User: What surface of the DUF664 domain-containing protein from Lysinibacillus telephonicus does this minibinder cover?

Target: MDRHEYEWVKQTRQILLDQCKELSDNDFTKELGFGFQSIRESLIHVAGCYHAWLGSFVLSQTTTHLLTREVINDMQIEDIHSYFQQADIYVETVFEQFADKFDEVIEKELSWKEDSLVVRKTPHQLLIHSITHEFHHKGQIVAMLRLLGYIPKNTDILGLAE

Starting binder: GRLSKDLREKVTKLEVLQALYPGIDPNEFDDLQEDYADLFRKQIKENAKKGSTLEDLMKSAKEYFSDSQVARLRALVEAAMKR

Computed backbone of the complex, before any changes:
């Protein structure tokens, strides 16, 4: 996995974010009975995975990845875009600082888990996890768009233009 | 009343996940959802250790969870306190 492949991921995400700008505030936050319930919560969760595993676990740039309700409730689509931009900075920092350690195990205790679990993962595994997690939840967001009456745009990598 | 020291053991992680995220199959919760469930179960443990009340616990929960999530968490804990 390299910067060029991650660029494709970002391009597919931007198509989805641009479509989400067209939603009414009610549609953006409506609880739909599955997944993270709303498009807003789903997008925050997608970005949050990058913050958790790359920002906090790999890079130790934050002590917690969990957002307060006040922060989440105040996030509009522009704030979510910024939250993804920070996630992209973590990804780039991992490429820069872990290039020769990309497949080396990081072993850390996860103090926020109730059992204080020791986790053994590589930056490579966690980047792939975050990207595949994004595509997994993007499928749920696409389903939410359809339930709300929108026609989802093509956000597959092979759907990227020329 | 005050929360019992063993309350967290009466409120399972799966029950918390289902209260936080209704409509998700039990085998499909992801890591971040589990982190929020762990956060609440740690709030139970910390509040019980301090001798806090149910209302103190719900005040802690409101910092991270929506009104609907807090309502479902309250119902869950109230049921557990009666067992």
């Amino acid at each position: 996995m390299d910067r060029h492949e991650y660029e494709w991921v970002k391009q597919t995400r931007q198509i989805l974010l641009d479509q989400c700008k067209e939603l009414s505030d009610n549609d953006f936050t409506k609880e739909l009975g599955f997944g993270f319930q709303s498009i807003r919560e789903s997008l925050i969760h997608v970005a949050g995975c990058y913050h958790a595993w790359l920002g906090s676990f790999v890079l130790s740039q934050t002590t917690t990845h969990l957002l307060t309700r006040e922060v989440i409730n105040d996030m509009q689509i522009e704030d979510i875009h910024s939250y993804f931009q920070q996630a992209d900075i973590y990804v780039e920092t991992v490429f820069e600082q872990f290039a020769d350690k990309f497949d080396e195990v990081i072993e850390k205790e996860l103090s926020w888990k109730e059992d204080s679990l020791v986790v053994r993962k590589t930056p490579h595994q966690l980047l792939i996890h975050s990207i595949t997690h994004e595509f997994h939840h993007k499928g749920q967001i696409v389903a939410m768009l359809r339930l709300l009456g929108y026609i989802p745009k093509n956000t597959d990598i092979l759907g990227l233009a020329e | 009343g005050r929360l019992s020291k063993d309350l967290r053991e009466k409120v399972t992680k799966l029950e918390v996940l289902q209260a936080l995220y209704p409509g998700i199959d039990p085998n499909e919760f992801d890591d971040l959802q589990e982190d929020y469930a762990d956060l609440f179960r740690k709030q139970i443990k910390e509040n019980a250790k301090k001798g806090s009340t149910l209302e103190d616990l719900m005040k802690s929960a409101k910092e991270y969870f929506s009104d609907s999530q807090v309502a479902r968490l309250r119902a869950l804990v109230e049921a557990a306190m009666k067992r």

Model: It covers the target's helical histidines H45, H133 and H137 and the surrounding loops, including G35 to Q37, H65 to T68 and W112 to E114. Every structure and binding effect here is computed, not measured.

User: What does D30E+D35N+Y36R+L39F do?

Model: Binder loop residue D30 hydrogen-bonds to those helical histidines. In helix 2, D35 contacts target H65, W112 and K113, while Y36 and L39 lean on target L66. The variant is expected to be a much weaker binder. It has no reliable pose, and no single mutation can be blamed.

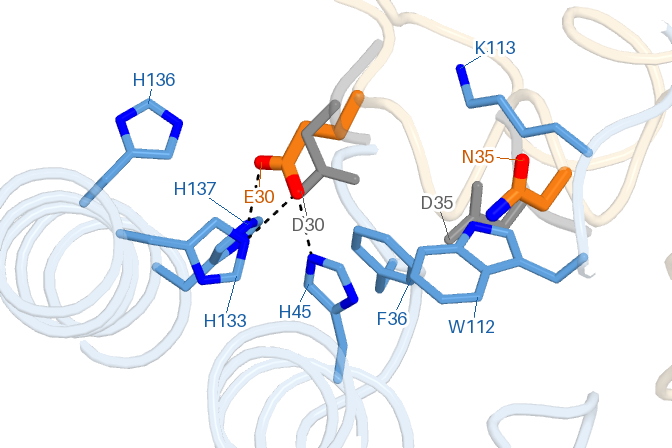
D30E and D35N near target H45, W112, K113, H133 and H137, with old side chains gray, new ones orange and target residues blue. The close-ups each come from a single predicted structure, whose polar contacts are dashed; the discussion ignores those that don't recur across predictions.

User: And R8M+I24A+S66G+S68T?

Model: Binder loop residues R8, I24 and S66 meet target E114, G35 and R69 respectively, and S68 in helix 4 grazes target E31. Expect a far weaker binder. Its placement is uncertain, though smaller side chains at 24 and 66 may remove support.

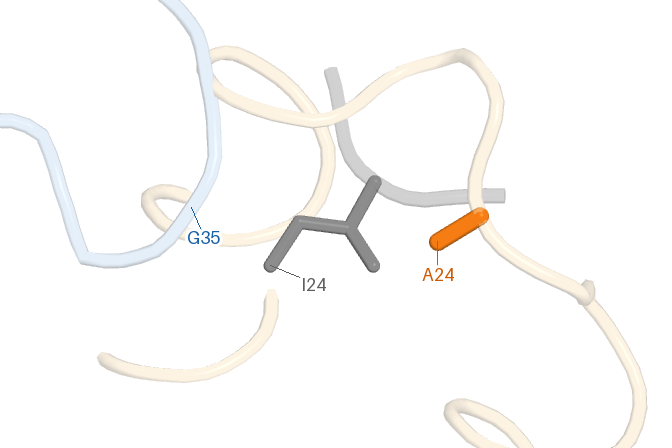
I24A beside target G35, with the variant laid onto the earlier pose.

User: What about I24V+L32E?

Model: Binder I24 rests on target G35, and L32, in helix 2, on target H45 and G48. This pair is expected to make a much stronger binder and becomes the running best. V24 keeps its contact, while E32 lies against target F36 and hydrogen-bonds to H45. A polar partner probably suits that histidine better than leucine, though neither mutation is isolated.

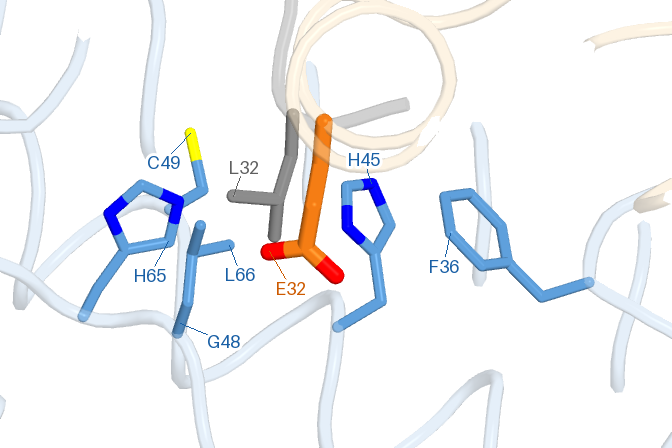
L32E among target F36, H45, G48 and H65.

User: How does D35L+Y36K+E63L+F65V compare with that?

Model: Binder D35 forms a salt bridge with target K113, and Y36 covers target L66. Binder E63, in helix 3, bonds backbone to backbone with target R69, which the loop residue F65 brushes. A much weaker binder is expected. The pose shifts, and contacts with target G35 and Q37 go. Leucine cannot form the salt bridge, which may contribute.

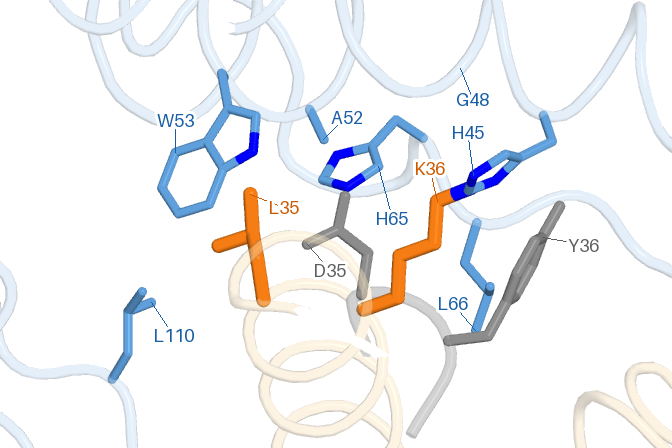
D35L and Y36K near target H65 and L66, with the old binder laid onto the new pose.

User: What happens with P22I+Q33E?

Model: Binder loop residue P22 sits against target Q37 and bonds to it through the backbone. Q33, in helix 2, touches target F36 and hydrogen-bonds to the G35 backbone. The prediction is a far weaker binder. I22 meets target G33 instead, and E33 loses the bond to G35, plausibly because glutamate lacks glutamine's hydrogen-bond donor.

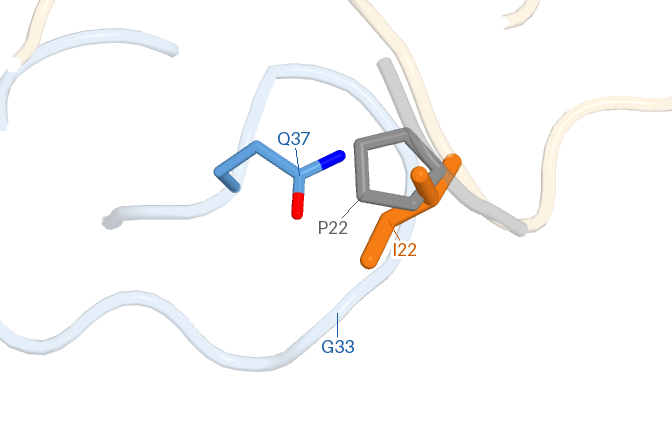
P22I near target G33 and Q37.

User: And G23S+K42R?

Model: Binder loop residue G23 skims target G33, and K42 in helix 2 lies along target E114. This trial is expected to give a much weaker binder. S23 bonds to target Q37 and R42 to the W112 backbone, but binder Y21 and P22 lose their hold on target F36 and Q37. The loop may need glycine's flexibility.

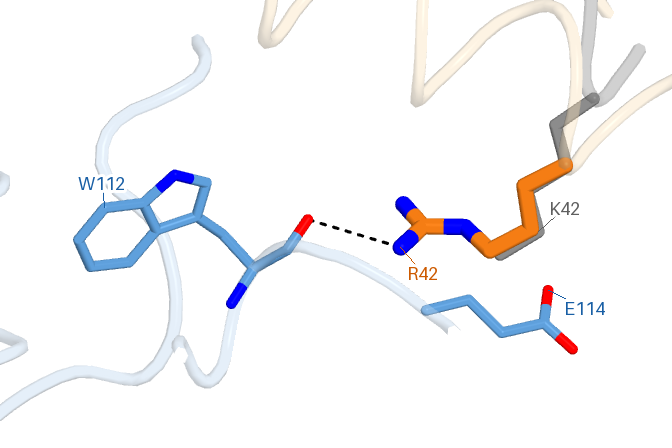
K42R near target W112 and E114.

User: What comes of Y36W+S68A?

Model: Binder Y36 rests on target L66, and S68 now hydrogen-bonds to target E31. The expected result is an equally strong binder, so the running best stays. W36 still covers L66, suggesting that either aromatic ring serves. Alanine gives up the bond to E31, which seems dispensable.

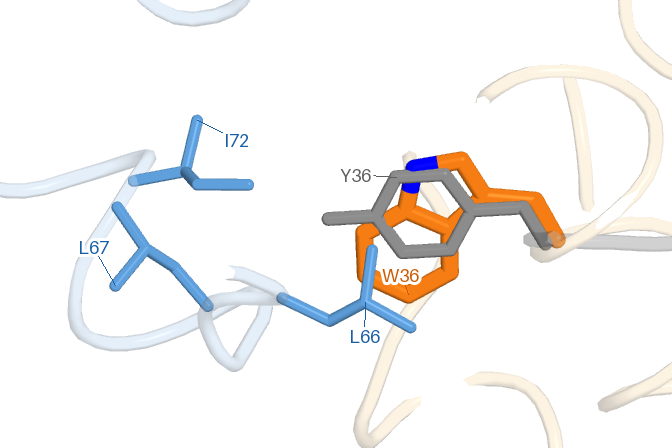
Y36W beside target L66, L67 and I72.

User: And F65L+S66T?

Model: Both binder residues lightly touch target R69, and S66 also grazes E31. Predicted binding is about unchanged. T66 gains a hydrogen bond to target E31 as binder S68 loses its own, perhaps an even trade, and L65 stays peripheral.

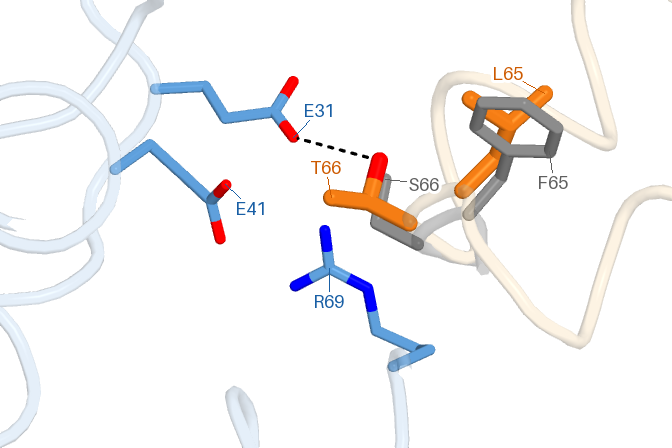
S66T and F65L near target E31, E41 and R69.

User: What does E32T+F65W do?

Model: Binder E32 contacts target F36 and hydrogen-bonds to H45, while F65 skirts target R69. The variant is expected to be neither a stronger nor a weaker binder. T32 keeps those contacts and W65 stays marginal, so hydrogen bonding at 32 apparently matters more than charge.

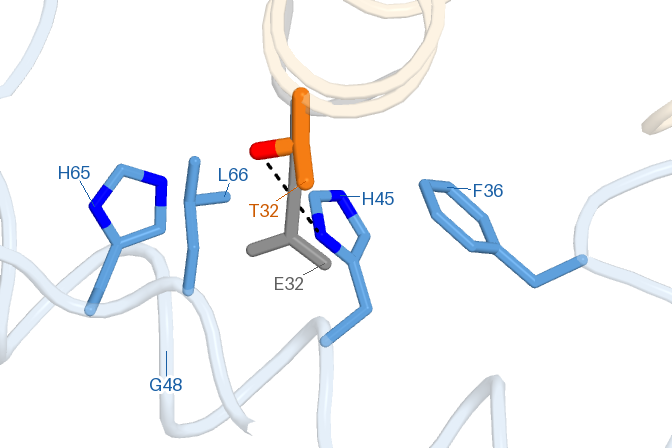
E32T among target F36, H45 and H65.

User: How about Y36P+R72W?

Model: Binder Y36 lies over target L66, and R72 in helix 4 just reaches target E31. Together these are expected to make a far weaker binder. Neither new residue holds a lasting contact, and the shifted pose loses contacts with target G35 and Q37. Proline probably distorts helix 2, though tryptophan may share the blame.

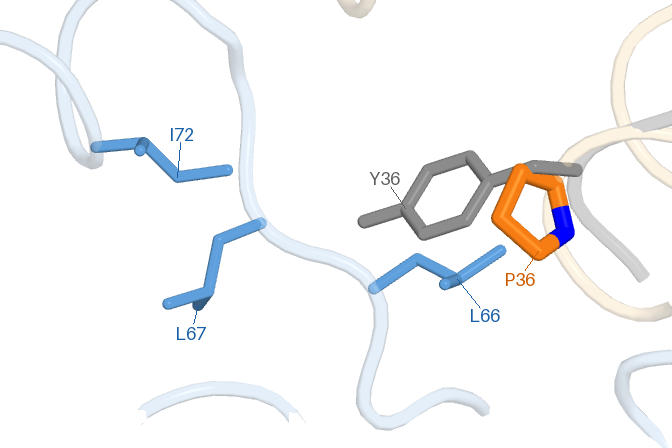
Y36P near target L66, L67 and I72.

User: And D30I+F65K?

Model: Binder D30 touches target F36 and hydrogen-bonds to H45, H133 and H137, whereas F65 hardly meets target R69. A much weaker binder is the expectation. I30 fits against target F36, H45 and H137, but its side chain cannot hydrogen-bond. That is the likely cost, although K65 also brings positive charge near R69.

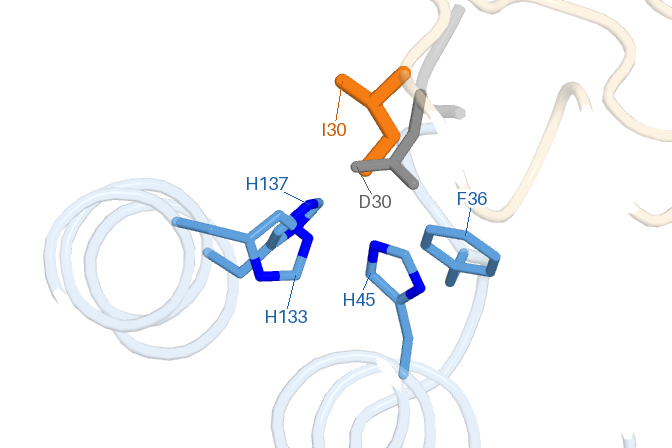
D30I among target F36, H45, H133 and H137.

User: What about K42Y+S66D?

Model: Binder K42 lies against target E114, and S66 brushes target E31 and R69. This one is expected to be a weaker binder. Y42 keeps the contact without the complementary charge, and D66 puts an acid near target E31. Both could make the electrostatics less favorable.

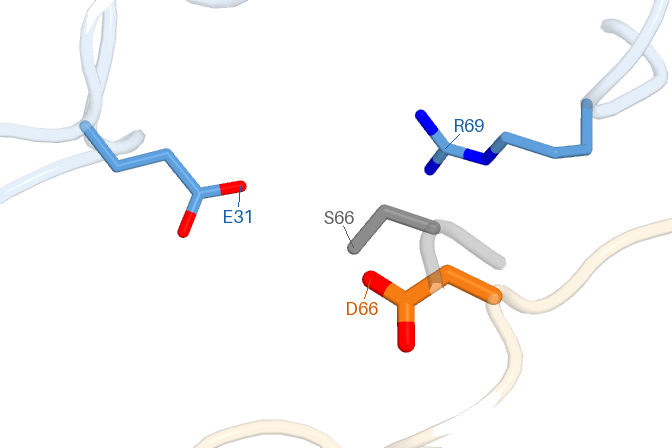
S66D near target E31 and R69.

User: And Q33W+D35A+D38W+S66Y?

Model: Binder Q33 engages target G35 and F36, D35 and D38 in helix 2 pair with target K113, and S66 lies near target E31 and R69. The modelled outcome is a much weaker binder. No dependable pose emerges, but removing both acids and adding bulky rings could each disrupt the fit.

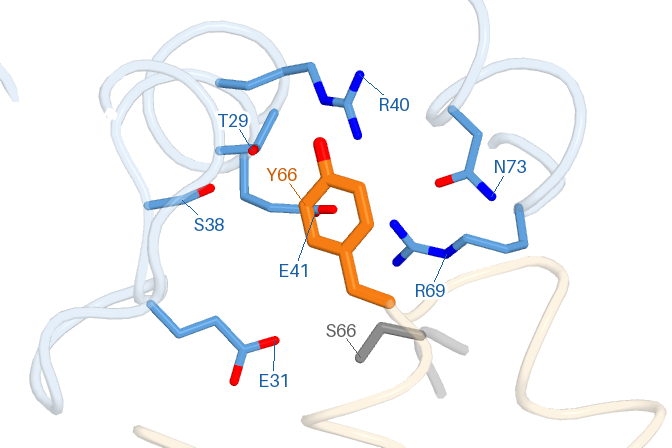
S66Y near target E31, R40, E41 and R69, with the variant laid onto the earlier pose.

User: What does Q43M+E63I+F65L+S68N give?

Model: Binder Q43, in helix 2, has no persistent target contact. E63 bonds through its backbone to target R69, F65 grazes that residue, and S68 hydrogen-bonds to target E31. The combination is expected to be a stronger binder and becomes the running best. I63 keeps the backbone bond, N68 rests against E31, and M43 and L65 contribute little contact. These contacts do not explain the gain.

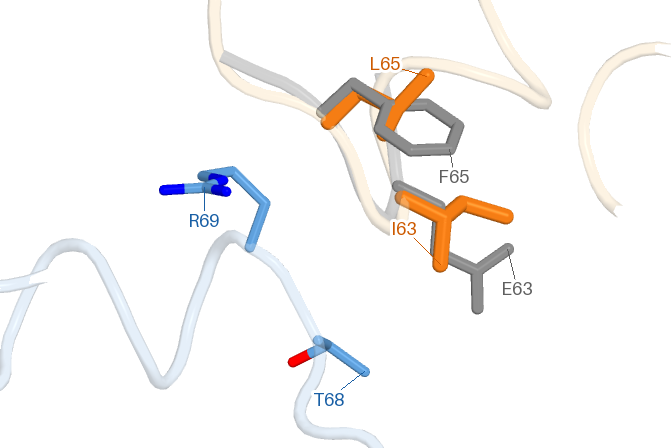
E63I and F65L beside target T68 and R69.

User: From there, what about R8Q+E32G+S66T+N68S?

Model: Binder R8 no longer holds the target, while E32 contacts target F36 and hydrogen-bonds to H45 and H65. Binder S66 and N68 sit by target E31. Expect a weaker binder. S68 regains its hydrogen bond, but G32 loses the histidine bonds. Since T66 and S68 were tolerated earlier, glycine is the likeliest cause, and it may also loosen helix 2.

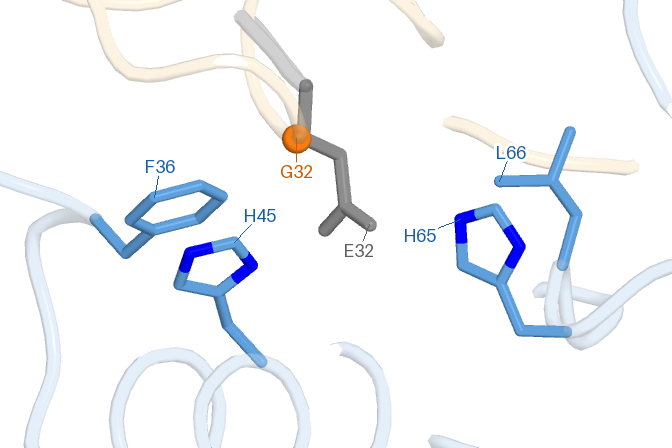
E32G near target F36, H45, H65 and L66.

User: And P22I+D38Q+I63M+Y64W?

Model: Binder P22 holds target Q37, and D38 pairs with target K113. In helix 3, I63 and Y64 make backbone bonds to target R69, and Y64 touches T68. This variant is expected to be a weaker binder. I22 and M63 keep their backbone bonds, and W64 spreads over target L66 to T68. However, Q38 loses the salt bridge, W64 the bond to R69, and I22 the packing on Q37, any of which may matter.

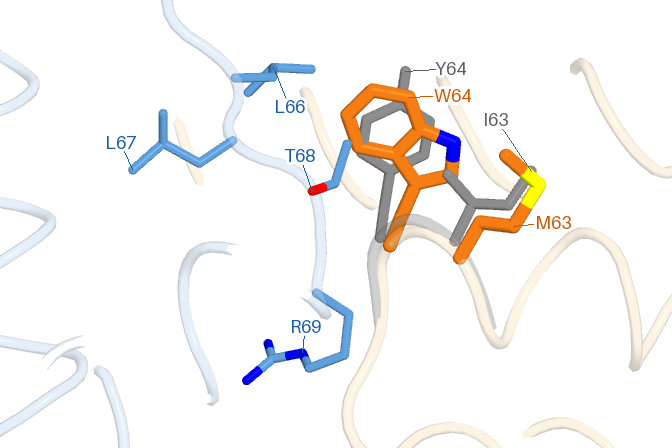
Y64W and I63M along target L66 to R69.

User: Which design is best overall?

Model: The one carrying I24V+L32E+Q43M+E63I+F65L+S68N is expected to be a much stronger binder than the start, with a confidently modelled interface.

Final binder: GRLSKDLREKVTKLEVLQALYPGVDPNEFDDEQEDYADLFRKMIKENAKKGSTLEDLMKSAKIYLSDNQVARLRALVEAAMKR

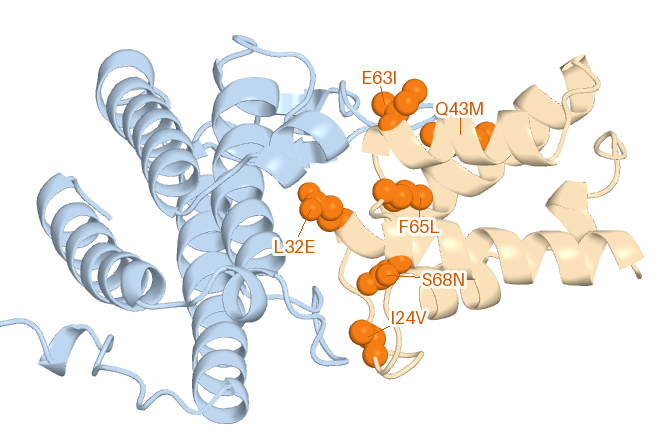
The final complex, with the target pale blue, the binder pale orange and mutated side chains as orange spheres.

User: What does this target want from a binder?

Model: The predictions favor polar side chains facing the target's histidines: aspartate at binder position 30, and glutamate or threonine at 32. They favor keeping binder Y21, P22, G23, V24 and Q33 along the target's G33 to Q37 loop, and an aromatic ring at binder 36 over target L66. Binder D35 and D38 complement target K113, binder K42 complements target E114, and the binder backbone at 63 and 64 holds target R69.

Binder positions 65 and 68 appear more forgiving. The predictions argue against a hydrophobic residue at 30, glycine at 32, proline at 36, an acid at 66, and removing the acids facing target K113. Every trial combines mutations, so these preferences are inferences.